Side-chain changes in a minibinder for a GFA family protein

The target was a GFA family protein from a Halieaceae bacterium: MQATGGCQCGQVRYVLAGESLMIYACHCHDCQRRTGSAFSEGMLIAAEQLALEGELTSWQRIADSGVEKTRHSCASCGNIMYGTAANMPGLMLLQAGTLDDTRAVQPDVHIWLQSAQQWVAVQPGVPGWQTQPDDMADMLRAAQAYRQSLA

The starting minibinder was: SVASFIRINRTFLRVLGPHMKPKDVAEAERLLERQVKKADEGDYEEYEKAVDKFLKVVMKSVKPDIN

Co-folded model of the target and the binder:
């Protein structure tokens, strides 16, 4: 499968090859603030799946977990494209809203539902956590089980 | 599909493997081969157990800090 996307101004463009490893919606307040929206919809992908052109700028922070996280944005218009984290080398958290066809994706999991805006309803059957599981493996397994249920 | 999830799991191992201890890489490889074998045999209970164990091994040092 192949998808395309880019930033608002068009200076950053990408081609995404293959399947996303997981699609998630995070409702935490930091994600609401960062995106200026009700939640952040991210796609976990391997860096090798993304062929990106255009100039990016980065912003780094240390998360509460102690992990260095980096936000990569279009250098021209500031559109957030993807995140990386030091403890997930070779992986990226692509912003799903940057896809050209945003109707092609849906979350496999929801996290931080305790902070979700009151109007938000999760599709029946999609796994969700009030905060988040302790283990990334549990999140990934639930995501794979949900995707399997759609087939 | 099961084939899709095996491809996803191969990707996790290929990407994260260089950063894992050698014994954990070996165990993840064994569990990936078991996923293929049990899926081919139609033993989906054992297939799913192999997936669960695989993800625990591959993700043992990864905190869920994706926001």

All structures here were modelled, and all binding outcomes were predicted from those models, not measured.

The first variant was M59P. In the binder's third helix, M59 packed against target M136, A137 and L140. With proline there, predicted engagement was greatly impaired, and the starting design remained the baseline. P59 made no lasting contact with the target. Proline probably both vacated a hydrophobic patch and disturbed the helix, since it lacks a backbone amide hydrogen.

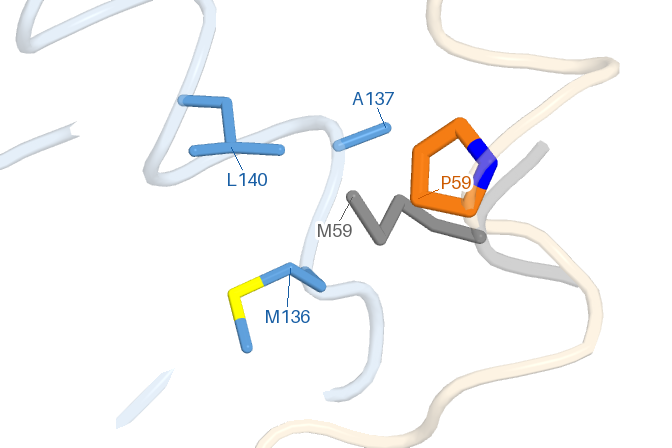
M59P beside target M136, A137 and L140, with the old side chain gray, the new one orange and target residues blue. These views use one predicted model apiece and draw its polar contacts as dashes; the text goes by what most predictions agree on, which may be fewer bonds.

One turn earlier, binder K56 formed salt bridges with target D135 and D138 and lay against A137. Changing it, K56M, left the binder far less potent in the prediction, so the change was dropped. M56 only grazed A137. Methionine has much of lysine's length but no charge, which suggests that the positive charge mattered beside these aspartates.

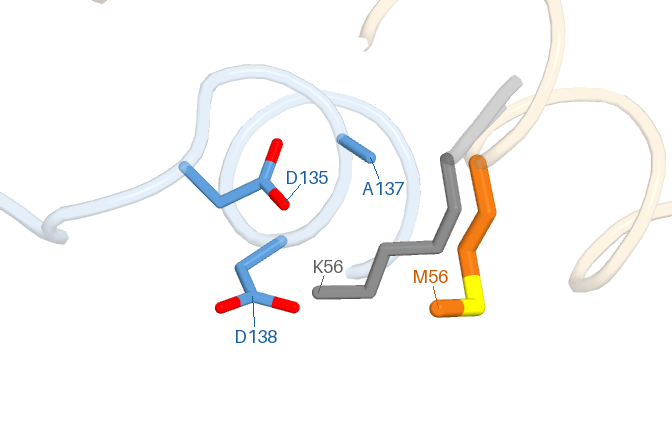
K56M with target D135, A137 and D138.

E48M replaced another charge on the third helix, a binder glutamate paired with target R141. This form was predicted to perform on a par with the baseline and was not adopted. M48 merely brushed R141 and A145. Salt bridges were apparently unequal in value, and this one may have gained little over leaving both charges in water.

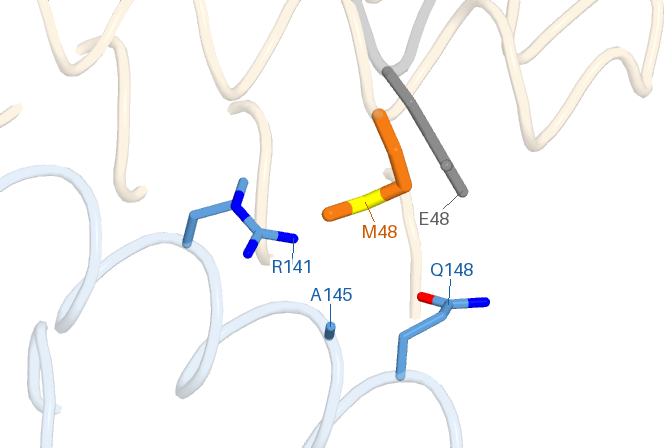
E48M with target R141, A145 and Q148.

In the binder's first helix, I8 rested on L21, part of a target strand. Once I8Y was introduced, the modelled binder became weaker, and isoleucine was retained. Y8 packed on target L21 and E19 and hydrogen-bonded to E19 and R147, but binder S4 and R7 lost their bonds to E19. The long, polar side chain may have displaced useful interactions in making its own.

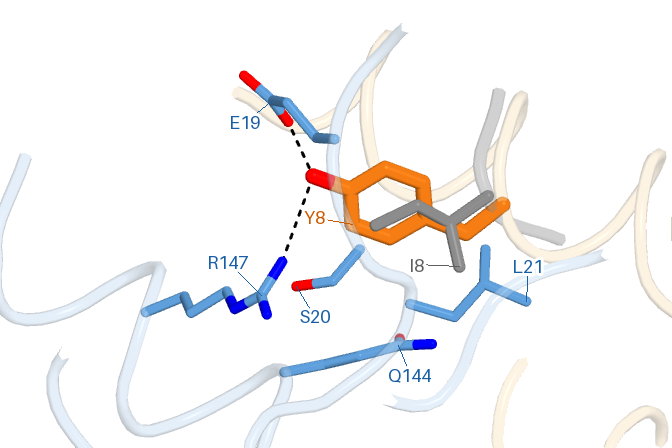
I8Y with target E19, S20, L21, Q144 and R147.

L55F enlarged a third-helix leucine that sat against target A137, L140 and R141. The variant was expected to bind less tightly than the baseline and was set aside. F55 kept those partners and reached Q144. Elsewhere, binder I8 gained contact with target E19, while binder S4 and R7 lost their bonds to it and binder D52 lost its salt bridge to R141. The ring probably fitted only by shifting its surroundings.

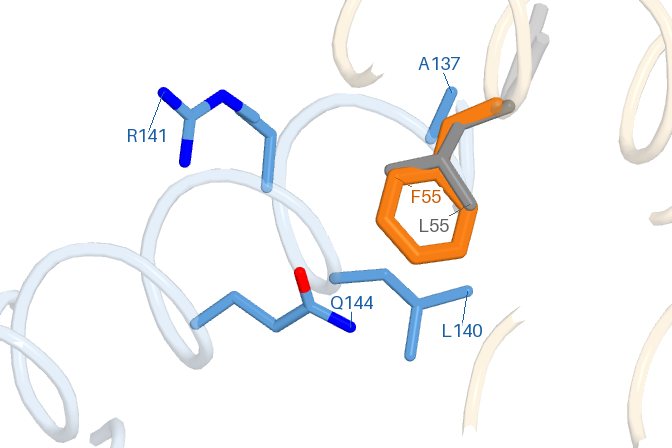
L55F with target A137, L140, R141 and Q144.

Near the start of the first helix, binder F5 lay along target Q144, R147 and Q148. When the binder took on F5W, its computed engagement fell sharply, and the baseline stood. W5 still met both glutamines but no longer packed on R147. The larger indole may have been too bulky to settle against this stretch of target helix.

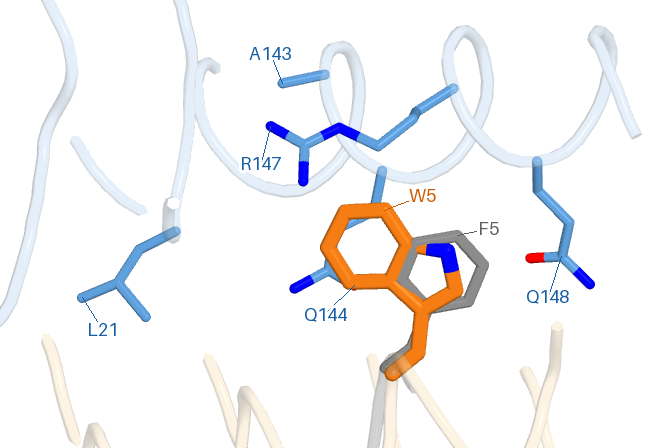
F5W with target L21, A143, Q144, R147 and Q148.

K63P lay in the loop that ends the binder, where the lysine made only glancing contact with target N87. The change rendered the binder more potent in the prediction, and this variant became the baseline. P63 packed on N87. Its neighbor P64 now packed on target Q132 and P133, giving up a backbone hydrogen bond to Q132 and contact with D134, and binder D65 stopped packing on K69. Proline restricts backbone rotation, so it plausibly held the tail nearer a shape suited to the target.

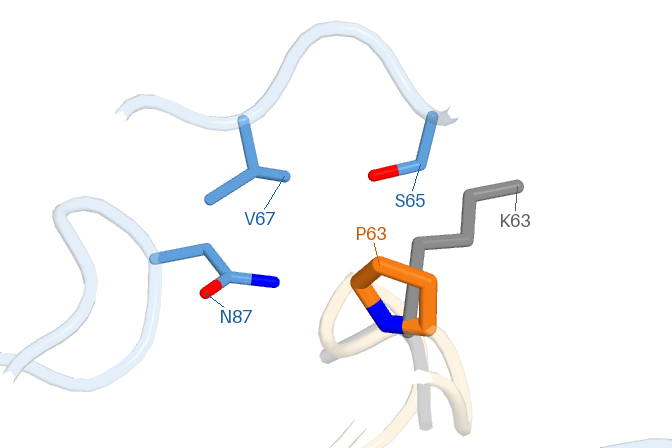
K63P with target S65, V67 and N87.

On this new baseline, M59I revisited the methionine that covered target M136, A137 and L140. The isoleucine form was predicted to perform far worse and was discarded. I59 touched the same residues, and the tail even gained contacts, so the contacts did not explain the result. Isoleucine branches close to the backbone and, like proline, may have lacked the flexible reach that let methionine fit.

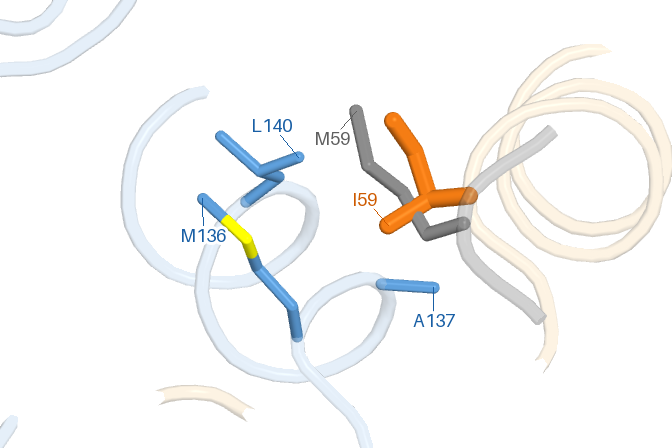
M59I with target M136, A137 and L140.

Binder I66, in the tail, nestled against target Y24, M136 and M139. Once I66R was introduced, predicted binding weakened, and the change was not kept. R66 lay elsewhere, against target C28 and W112, with a backbone hydrogen bond to R61. A charged side chain probably suited the original hydrophobic site poorly, and its new contacts seemingly did not compensate.

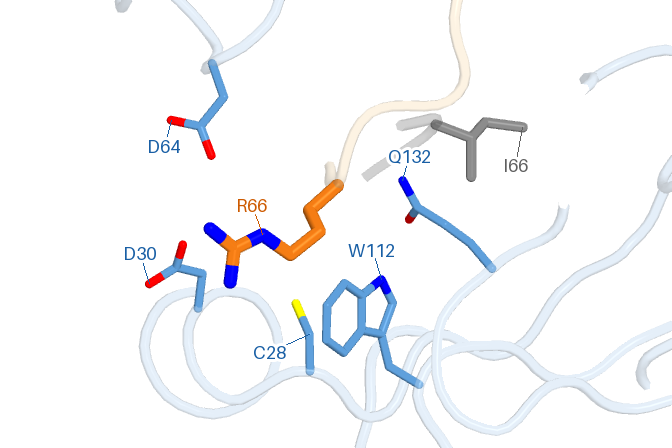
I66R with target C28, D30, D64, W112 and Q132, the old binder laid onto the new pose.

N9Y changed a first-helix asparagine that hydrogen-bonded to target Q144. This variant was expected to bind less tightly than the baseline, so asparagine stayed. Y9 also bonded to Q144 and packed on it and L21. However, binder T11 left L21, and binder F12 exchanged target L140 for I45 and L91. The added bulk may have nudged the helix out of a better seating.

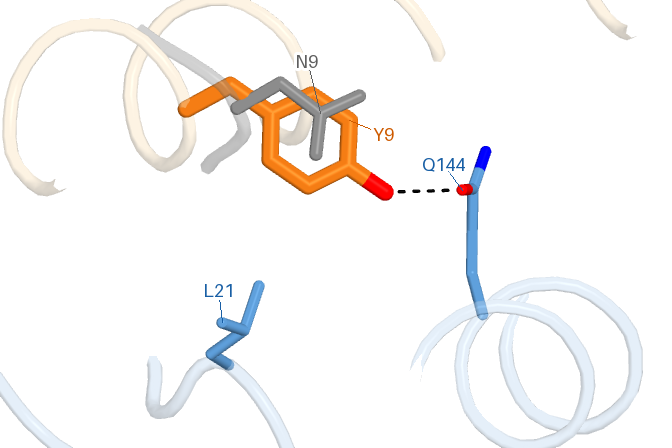
N9Y with target L21 and Q144.

Binder S61, in the loop after the third helix, scarcely reached target N87. With S61N, predicted engagement was essentially preserved, and the baseline was left unchanged. N61 was just as marginal a partner for N87, and binder L16 lost contact with target L91. Exchanging small polar residues at the edge of the interface apparently mattered little.

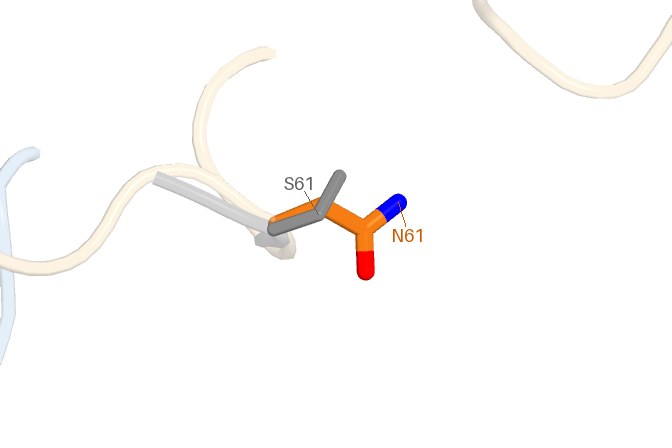
S61N, with no target residue close enough to be drawn.

F5L returned to the phenylalanine lying along target Q144, R147 and Q148. In the model it made the binder more potent, and it was carried forward with K63P as the baseline. L5 kept the same partners. Binder E48 gained a hydrogen bond to target Q148, while binder S4 lost its bond to E19. Taken with the tryptophan result, this suggested that a compact side chain fitted better than a ring against the hydrocarbon parts of these long polar residues.

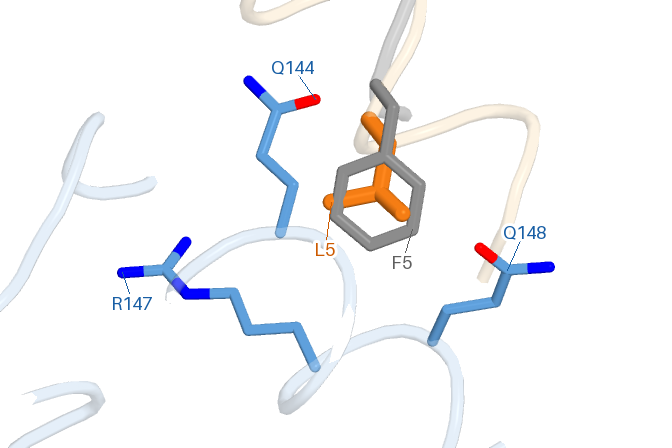
F5L with target Q144, R147 and Q148.

Y47M altered a third-helix tyrosine that just skimmed target Q148. Its predicted performance roughly matched the baseline's, and it was not taken up. M47 had no consistent target contact. Binder S1 and S4 gained hydrogen bonds to Q148 and E19 respectively, while L5 lost R147 and binder E48 lost its bond to Q148. These shifts may have cancelled, and the tyrosine itself probably contributed little.

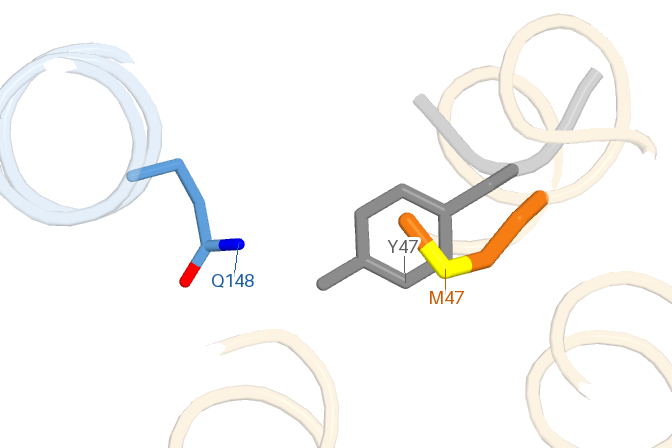
Y47M with target Q148.

In the first helix, binder R14 formed a salt bridge with the target's E48. Once R14D reversed that charge, predicted binding became neither appreciably tighter nor weaker, and arginine was retained. D14 made no persistent contact, and binder P63 lost a contact with target V67. The short aspartate presumably stayed far enough from the glutamate to avoid much repulsion, and the original pair seemed dispensable.

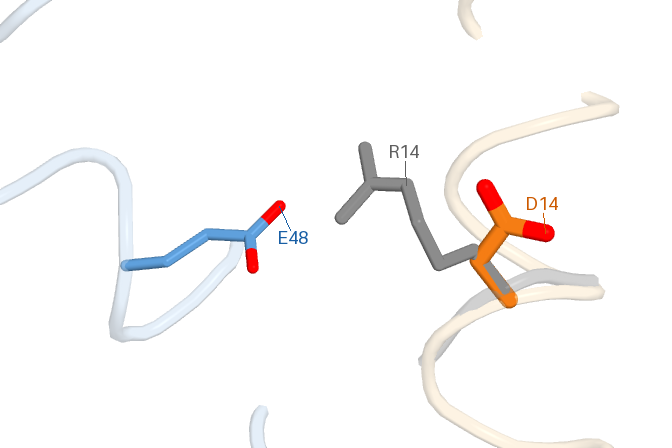
R14D with the target's E48.

I8R placed a charge where the binder's isoleucine rested on target L21. The variant was expected to bind far less tightly than the baseline and was rejected. R8 still packed on L21 and formed a salt bridge with E19, but it also came near the positive target R147. Binder L5 lost R147, binder E48 lost Q148 and binder N67 lost C31. Like tyrosine, arginine was probably too long and polar here, with charge repulsion as a likely extra cost.

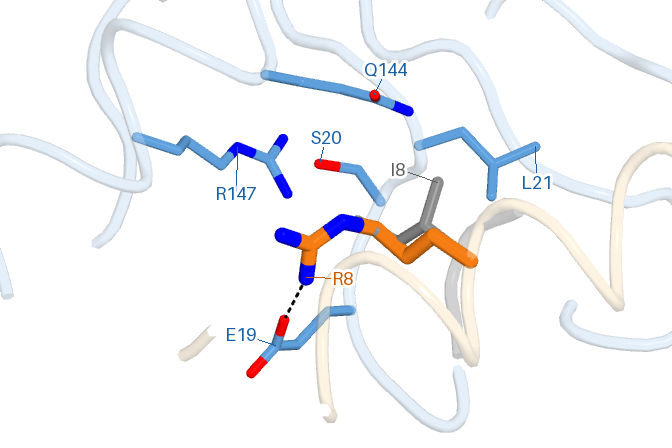
I8R with target E19, S20, L21, Q144 and R147.

L55T shortened the binder leucine that lay against target A137, L140 and R141. With this change, computed engagement was severely impaired, and the baseline was kept. T55 touched the same residues, though binder L5 again lost R147 and binder E48 its bond to Q148. Threonine is smaller, more polar and less favorable in a helix, so it probably filled the site poorly. Since phenylalanine had also fallen short, leucine's size and shape seemed well matched to it.

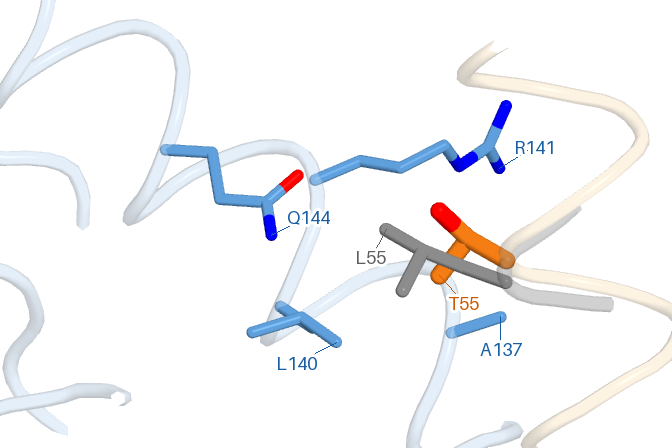
L55T with target A137, L140, R141 and Q144.

The best design overall carried K63P and F5L. It was predicted to bind far better than the start, with a confidently modelled interface: SVASLIRINRTFLRVLGPHMKPKDVAEAERLLERQVKKADEGDYEEYEKAVDKFLKVVMKSVPPDIN

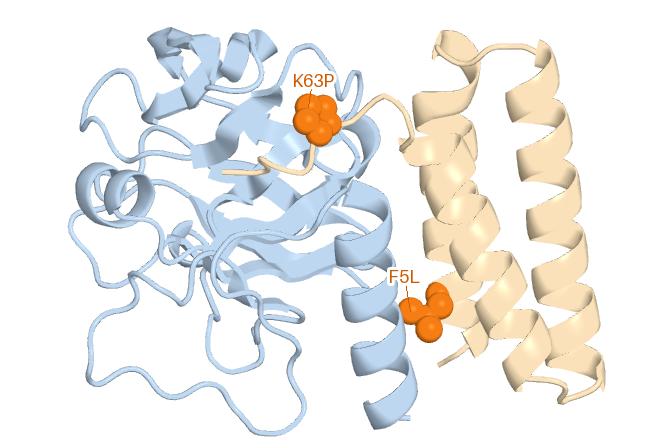
The whole final complex, with the target pale blue, the binder pale orange and side chains that differ from the start as orange spheres.

For this target, the predictions favored closely fitted aliphatic side chains on both contacting helices. On the binder's first helix, these were leucine at position 5 against target Q144, R147 and Q148, and isoleucine at 8 against L21, with a small polar asparagine at 9 bonding to Q144. On the third, they were leucine at 55 and methionine at 59, covering the target helix around A137 and L140. Binder F12 also packed on L21, L44 and L140, but was never varied.

The predictions also favored a positive residue at binder position 56, facing target D135 and D138, whereas the charges at binder positions 14 and 48 and the marginal residues at 47 and 61 tolerated the changes tried. In the tail they favored proline at 63, which lay against target S65 and V67 in the final model, and a hydrophobic residue at 66 against Y24, L93, M136 and M139. They disfavored larger rings at 5, 8, 9 and 55, arginine at 8 or 66, threonine at 55, and proline or isoleucine at 59, even where the replacement kept the old contacts or added new ones.